Scientist: The target is a SnoaL-like domain: MSKETQIVIDALREIITNPQHEEEKIARYFSPDYQQQVDGKRLDYQGFIGHMALLKTLTSRMSLSVLAIAGDGNTVFTHHHVKVDKKSGQRSEIAVMARFTLASGRILRCDELTHLLVGELEDRDLGSRG

The starting nanobody, numbered sequentially along its chain, is: EVQVVESGGGLVQPGGSLRLSCAASGFSFSFSYVDIGWYRQAPGNQHERVAIIRFSGSTEYPDSVKGRFTISRDNAKNTGYLQMNSLKSEDTAVYYCATTIWLLFKFDSTYWGQGTQVTVSS

Modelled complex:
Amino acid sequence: MSKETQIVIDALREIITNPQHEEEKIARYFSPDYQQQVDGKRLDYQGFIGHMALLKTLTSRMSLSVLAIAGDGNTVFTHHHVKVDKKSGQRSEIAVMARFTLASGRILRCDELTHLLVGELEDRDLGSRG
Amino acid sequence: EVQVVESGGGLVQPGGSLRLSCAASGFSFSFSYVDIGWYRQAPGNQHERVAIIRFSGSTEYPDSVKGRFTISRDNAKNTGYLQMNSLKSEDTAVYYCATTIWLLFKFDSTYWGQGTQVTVSS
Repeated sequence: MSKETQIVIDALREIITNPQHEEEKIARYFSPDYQQQVDGKRLDYQGFIGHMALLKTLTSRMSLSVLAIAGDGNTVFTHHHVKVDKKSGQRSEIAVMARFTLASGRILRCDELTHLLVGELEDRDLGSRG
Repeated sequence: EVQVVESGGGLVQPGGSLRLSCAASGFSFSFSYVDIGWYRQAPGNQHERVAIIRFSGSTEYPDSVKGRFTISRDNAKNTGYLQMNSLKSEDTAVYYCATTIWLLFKFDSTYWGQGTQVTVSS
């Protein structure tokens, strides 16, 4: 396993499975210039940090399963699943296909596509049904 | 706790203008990652989206209000606005603000206000 693939695994473990939002630990794995694109939505580093902080307050637990990982130089691809236990009591599972770009030993960019395996998407035009 | 409160509704004559405000509070994150939408519901009707401004800045309007309504935002004040011009009697409804944060792993959250009445009447 390359150093680059190990960095990505460790980063995913930190952001998904740590129940605390610990920005000092996240900064070990992610560049301050980090850019993330998820299903056409773009986040910079501060956007990513803010989203992770909020997600941790709305979930009781998240868990990671890495099904496949491959690296070529500073590029790492993953196929992984995230299970999300919401504080509402609902559960979901999401499949993720991601490409990570590393620079200077940290993740600079992530481009990913996601697919809902278990659970329901919230209807944003109708809002909460109560 | 996140709260969303609308204001600025009232009684106005046809052809008049109103400016609605959508104030959000209790977010532990930047409002710049929030989509803001305005919806309306008249008695006996389903609700209708009349404007949305996404966190990217893009906006959308249905034909029924295009050119008359303008959505905007002030992220420093955690506030969205709906400027409604050239009001018509058919614009009479309760207007609701909805704020949606986009979260990773397809975890999105939408927070609704209680609504503000707009009445367009002679």

All structures and binding outcomes here are computed predictions, and none is a laboratory measurement.

What does the replacement F107G do in the binder's CDR3?

Colleague: Phe107 rests against the target's Leu55, Leu58, Thr59, Val84 and Lys86. With glycine, the variant is predicted to bind worse. No reliable pose emerges, but removing the side chain probably leaves this largely nonpolar patch uncovered. The starting design remains the baseline.

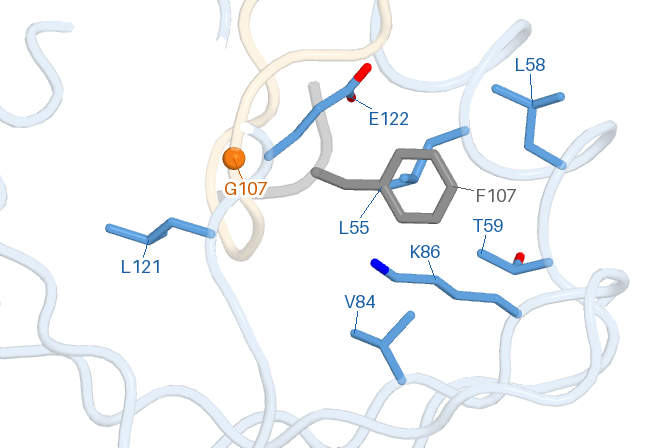
F107G is laid onto the baseline pose near target Leu55, Leu58 and Lys86, with the old side chain gray, the new one orange and target residues blue. Dashes in these pictures mark polar contacts in a single prediction; the text counts only contacts that most of the models share.

Scientist: What about R54H, in CDR2?

Colleague: The binder's Arg54 has no lasting contact with the target, and predicted affinity is about the same after the replacement. Histidine finds no steady partner either, although the binder's neighboring Phe55 now meets target Lys41. The position seems to contribute little, and arginine stays.

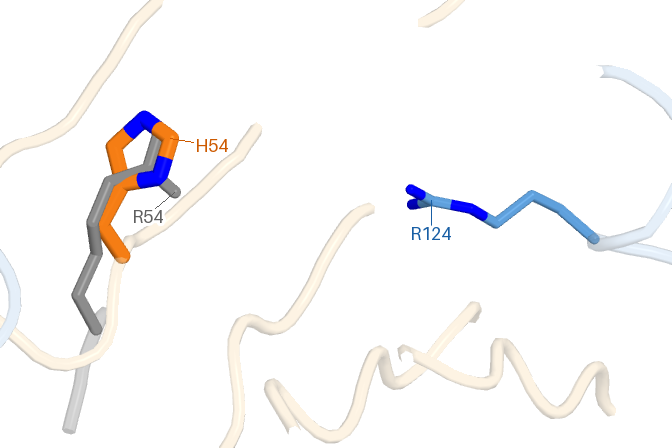
R54H is shown with target Arg124.

Scientist: Back in CDR3, how does L104I fare?

Colleague: Leu104 nestles against the target's Leu43, Phe48 and Met52. The variant is predicted to bind about as well as the baseline, which is kept. Isoleucine retains only Met52, but the binder's Tyr39 gains a hydrogen bond to the backbone of target Leu126, while its Phe55 and Trp102 reach target Lys41 and Val38, respectively. Those gains may offset the lost packing.

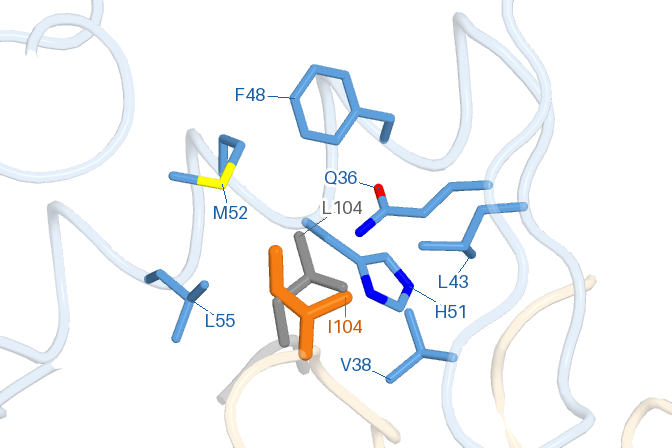
L104I is shown among target Leu43, Phe48 and Met52.

Scientist: And K106Y?

Colleague: Lys106 forms a salt bridge with target Asp39, hydrogen-bonds to Thr114, and lies along Thr114, His115, Leu116 and Leu121. Predicted affinity falls with tyrosine. Its placement is uncertain, but a neutral ring cannot supply the positive charge that pairs with Asp39, which is a plausible cause.

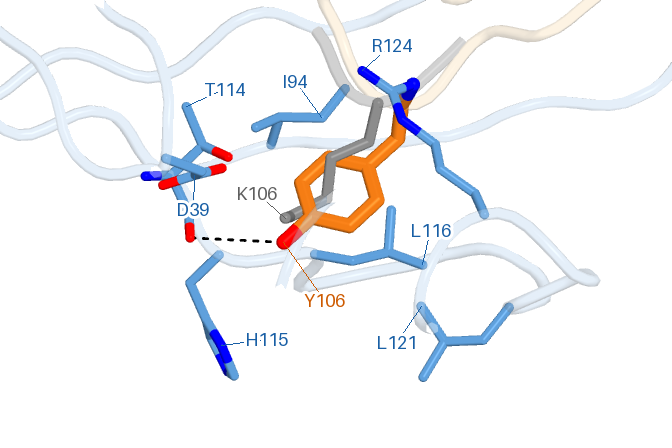
K106Y is shown beside target Asp39, Thr114, His115 and Leu116.

Scientist: What happens with Y111V, at the end of CDR3?

Colleague: Tyr111 only grazes target Leu58. The valine variant is predicted to bind worse and has no dependable pose. So faint a contact doesn't explain the loss, though the tyrosine might help support the loop.

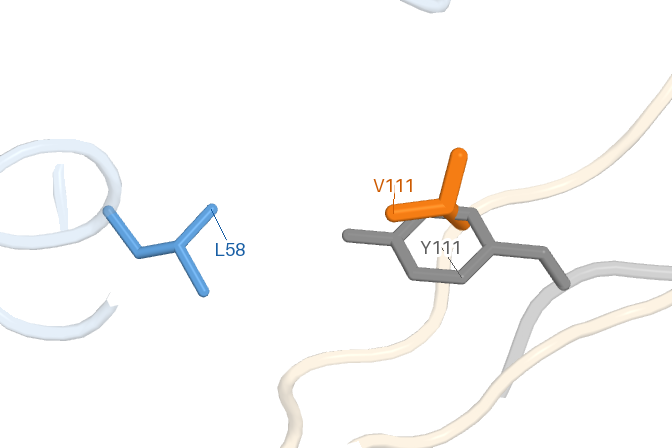
Y111V is shown with target Leu58.

Scientist: What does F105R do?

Colleague: Phe105, in the middle of CDR3, occupies a hydrophobic pocket formed by the target's Ile16, Leu55, Met62 and Val82. Arginine lowers predicted affinity. The complex cannot be modelled with confidence, but burying a charge among such greasy side chains would likely be costly.

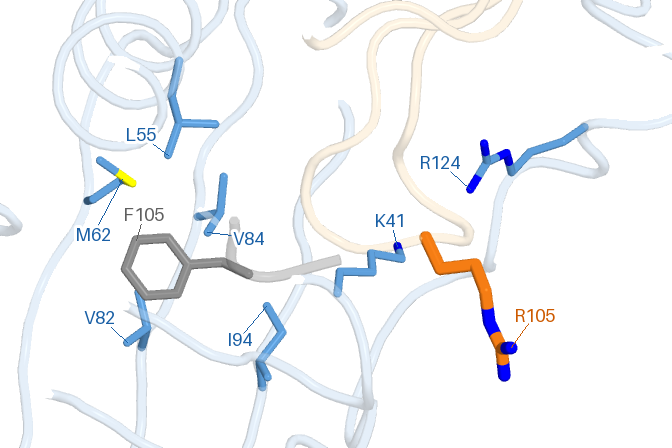
F105R is laid onto the baseline pose near target Leu55, Met62 and Val82.

Scientist: How about L104Q?

Colleague: The baseline still has leucine against target Leu43, Phe48 and Met52. With glutamine, predicted affinity is essentially unchanged, so leucine stays. Gln104 keeps the Met52 contact and hydrogen-bonds to target Gln36, while the binder's Phe105 picks up target Ile94. This site appears to accept a polar group because a partner is within reach.

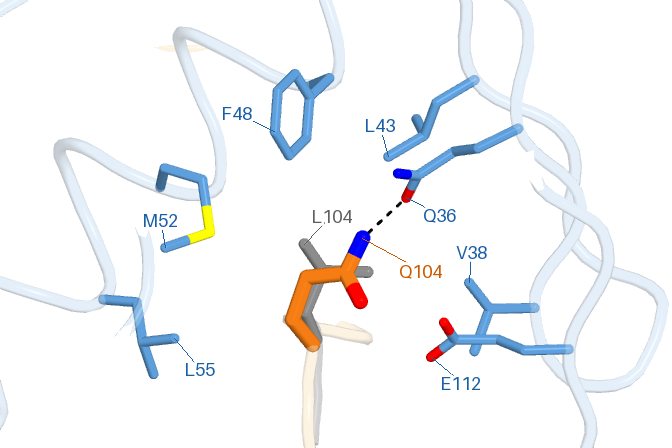
L104Q is shown with target Gln36, Leu43, Phe48 and Met52.

Scientist: And F105H?

Colleague: This replaces the ring that sits among target Ile16, Leu55, Met62 and Val82. The variant is predicted to bind worse, with no trustworthy pose to inspect. Histidine is aromatic but smaller and more polar than phenylalanine, which suggests that a ring alone does not satisfy the pocket.

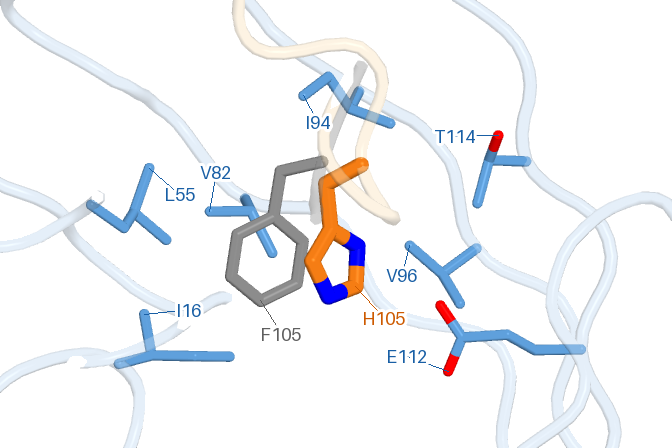
F105H is shown near target Ile16, Leu55 and Val82.

Scientist: What about F105W at the same position?

Colleague: Compared with phenylalanine in that nonpolar pocket, tryptophan leaves predicted affinity about level. It keeps the same partners, adds target Ile15, Met52 and Ile94, and hydrogen-bonds to Glu112. Meanwhile, the binder's Leu104 loses its hold on Met52. The pocket seems to admit a larger hydrophobic ring, perhaps at a neighbor's expense. The baseline keeps Phe105.

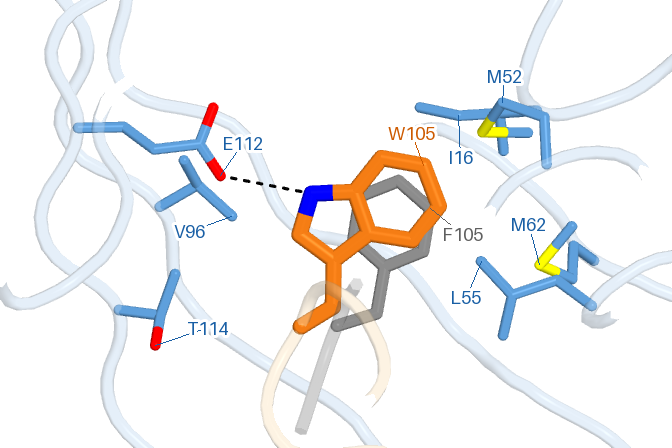
F105W is shown among target Ile16, Met52, Met62 and Glu112.

Scientist: In CDR2, what does F55S do?

Colleague: The binder's Phe55 makes no persistent target contact in the baseline. The serine variant is predicted to bind better and becomes the new baseline. Ser55 has no stable partner either, so contacts don't account for the gain. A small polar residue may simply suit an unburied position better than a large oily one.

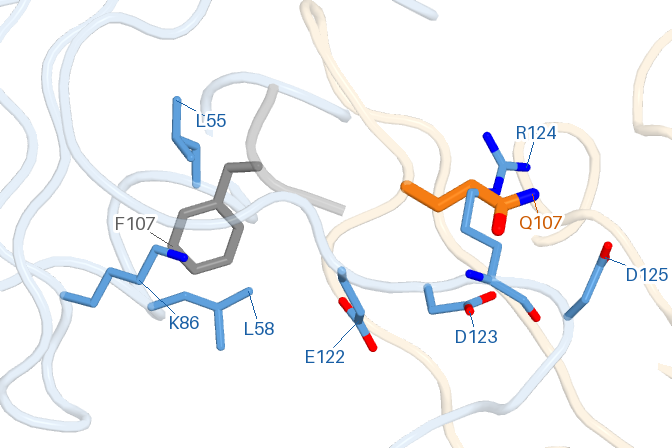
F55S is shown near target Lys41 and Arg42.

Scientist: How does L103A compare?

Colleague: Leu103, in CDR3, presses against His51, Leu54 and Leu55 on a target helix.Before its outcome, one comparison belongs just ahead of F55S: F107Q, made on the starting design. There Phe107 covers target Leu55, Leu58, Thr59, Val84 and Lys86. Predicted affinity falls with glutamine, and no convincing pose emerges. A polar amide probably suits that patch poorly, so only F55S is carried forward.

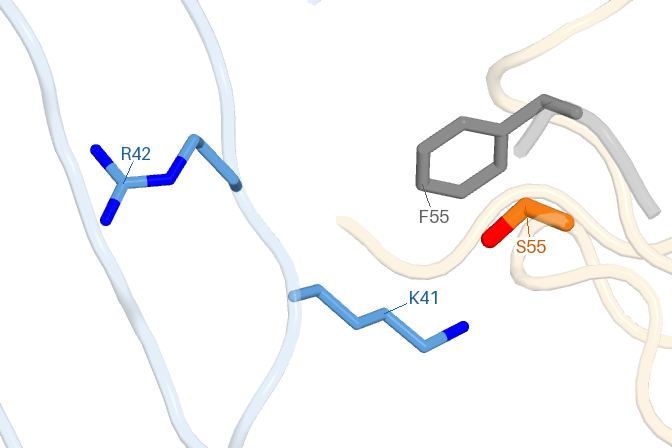
This close-up shows F55S near target Lys41 and Arg42, whereas the preceding one actually shows F107Q laid onto the earlier pose near target Leu55, Leu58 and Lys86.

Scientist: So, with Ser55 in the baseline, what is the outcome of L103A?

Colleague: Predicted affinity falls sharply, and the variant cannot be placed reliably. Alanine is probably too short to cover the helix face that leucine spans.

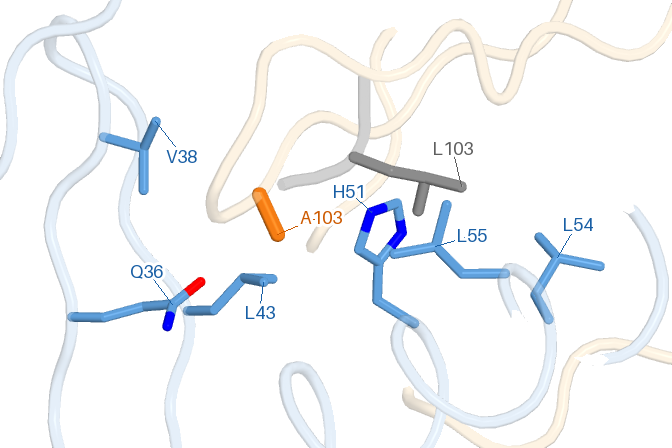
L103A is shown with target His51, Leu54 and Leu55.

Scientist: And L103S?

Colleague: It removes the same leucine from target His51, Leu54 and Leu55. This variant is also predicted to bind far worse, again without a settled pose. Serine is both small and polar, so together these replacements point to a need for nonpolar bulk.

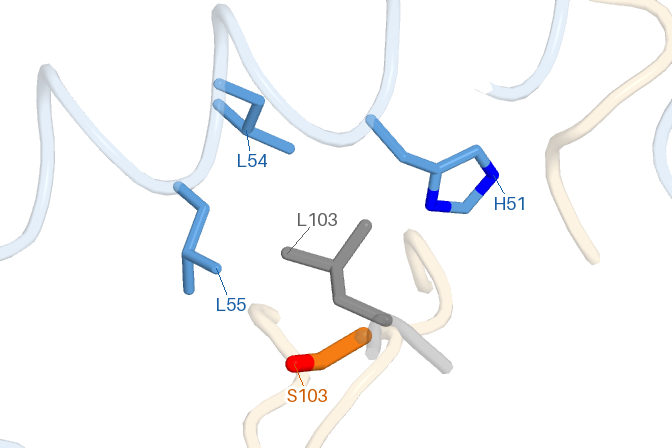
L103S is shown beside target His51, Leu54 and Leu55.

Scientist: What does K106F do?

Colleague: In this baseline, Lys106 pairs with target Asp39, hydrogen-bonds to Thr114, and leans on Ile94 and Thr114. Predicted affinity falls. The binder shifts, and Phe106 lies against target Leu55, Met62, Val84 and Ile94. That hydrophobic packing apparently fails to make up for the lost polar bonds.

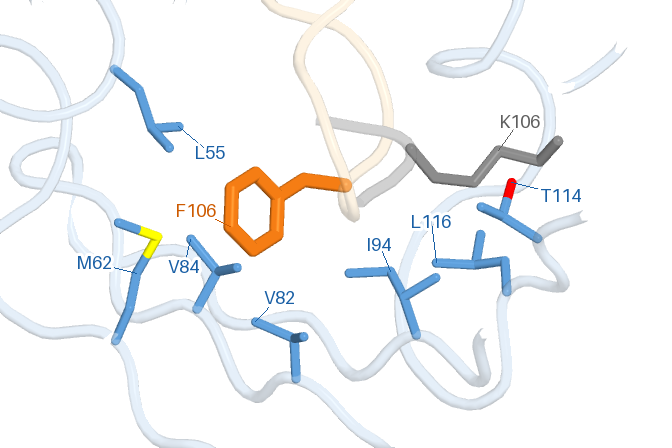
K106F is shown among target Leu55, Met62, Val84 and Ile94.

Scientist: How about K106G?

Colleague: The lysine again starts out bonded to target Asp39 and Thr114, and the variant is predicted to bind worse. Glycine hardly reaches either. The binder's Trp102 gains target Leu43 and its Phe105 gains Met52, while its Phe107 loses Leu58. Every replacement tried here removes the charge, so the salt bridge likely matters.

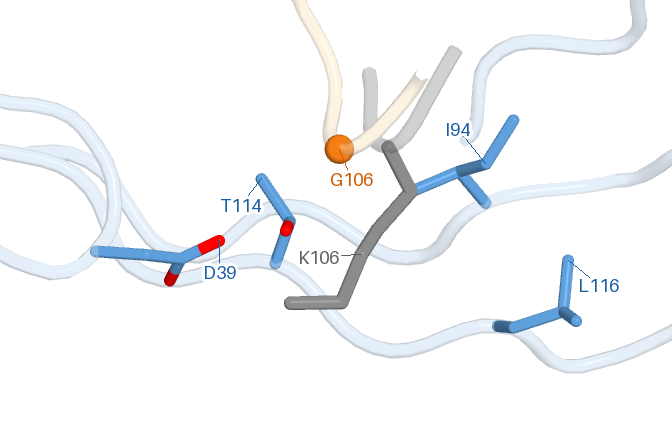
K106G is shown with target Asp39, Ile94 and Thr114.

Scientist: What happens with F107V?

Colleague: Phe107 still spans target Leu55, Leu58, Thr59, Val84 and Lys86. Predicted affinity rises, and valine joins Ser55 in the baseline. Val107 touches only Leu55 and Lys86, and the binder's Asp108 now sits near the like-charged target Glu122, so the contacts alone don't explain the gain. Given glycine and glutamine, the site seems to want a nonpolar side chain, and a compact one may fit more easily.

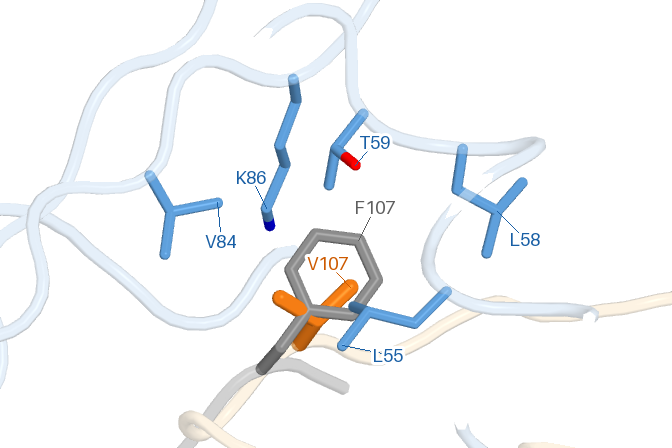
F107V is shown near target Leu55, Leu58, Val84 and Lys86.

Scientist: And S109V, further along CDR3?

Colleague: Ser109 just brushes target Leu58. The variant is predicted to bind far better and becomes the baseline. Val109 settles against Leu58, probably giving that leucine a better partner than a hydroxyl. It may also cover surface vacated by Phe107, although no variant tests that link.

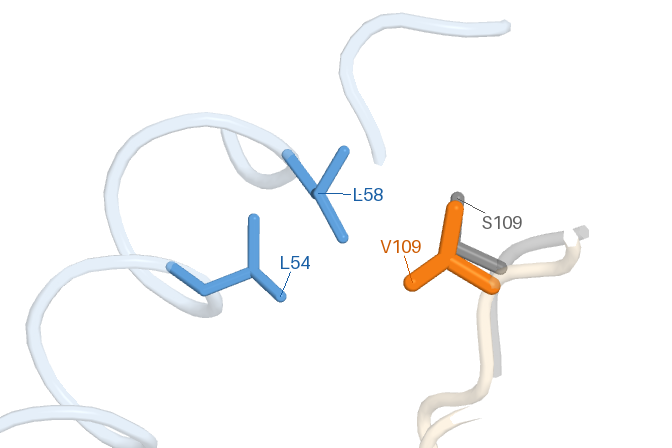
S109V is shown beside target Leu54 and Leu58.

Scientist: What does I101L do?

Colleague: Ile101, in CDR3, has only glancing contact with target His51 and Leu54 in this baseline. Predicted affinity falls steeply, so isoleucine stays. Leucine touches them just as lightly, but the pose moves. The binder's Phe29 loses target Gly50, and its Tyr33 gives up Asp44 and Gly47 for a hydrogen bond to the Arg42 backbone. Its Ser55 hydrogen-bonds to target Lys41, and its Leu104 gains Leu43. Isoleucine's branch near the backbone may help hold the loop in shape.

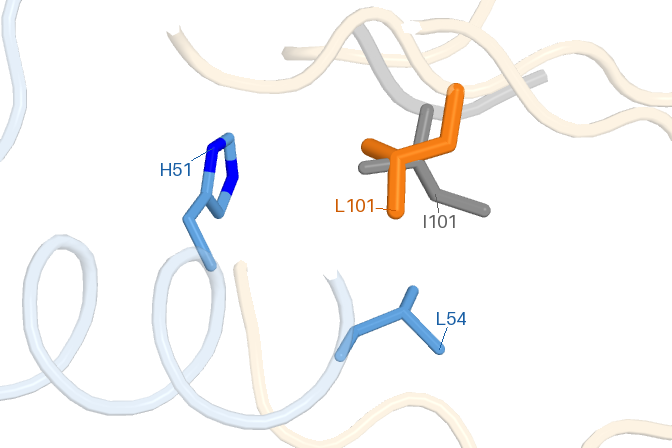
I101L is shown with target His51 and Leu54.

Scientist: Which design comes out best overall?

Colleague: F55S+F107V+S109V, which has a confidently modelled interface and is predicted to bind far better than the start: EVQVVESGGGLVQPGGSLRLSCAASGFSFSFSYVDIGWYRQAPGNQHERVAIIRSSGSTEYPDSVKGRFTISRDNAKNTGYLQMNSLKSEDTAVYYCATTIWLLFKVDVTYWGQGTQVTVSS

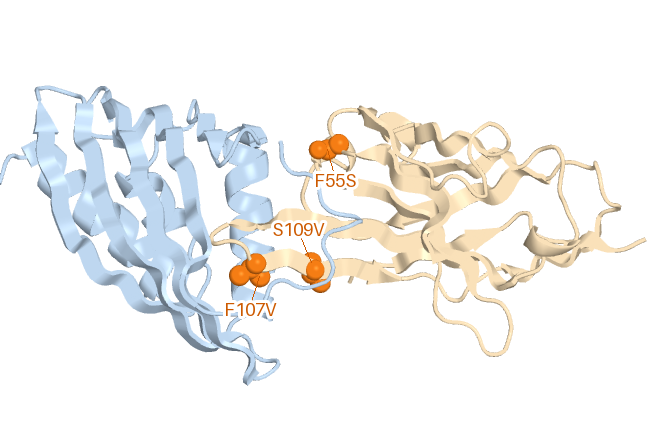
The whole final complex is shown with the target pale blue, the binder pale orange and the side chains that differ from the start as orange spheres.

Scientist: So what does this target want from a binder?

Colleague: The predictions favor a mostly hydrophobic CDR3 with a charged anchor. That means Leu103 against target His51, Leu54 and Leu55, phenylalanine or tryptophan at 105 in the pocket around target Ile16 and Met62, and Lys106 paired with target Asp39 and Thr114. Compact valines at 107 and 109 cover target Leu55, Lys86 and Leu58, while position 104 accepts leucine, isoleucine or glutamine.

Around that core, the binder's Phe29 and Tyr33 meet the target helix near His51, its Tyr39 and Ile52 contact target Leu126, and its Arg49 forms a salt bridge with target Asp125, though no variant tests these positions.

The predictions also favor keeping the binder's Ile101 and Tyr111 despite their light contacts, and serine over phenylalanine at 55. They weigh against shrinking 103, putting arginine or histidine at 105, removing the charge at 106, and using glycine or glutamine at 107.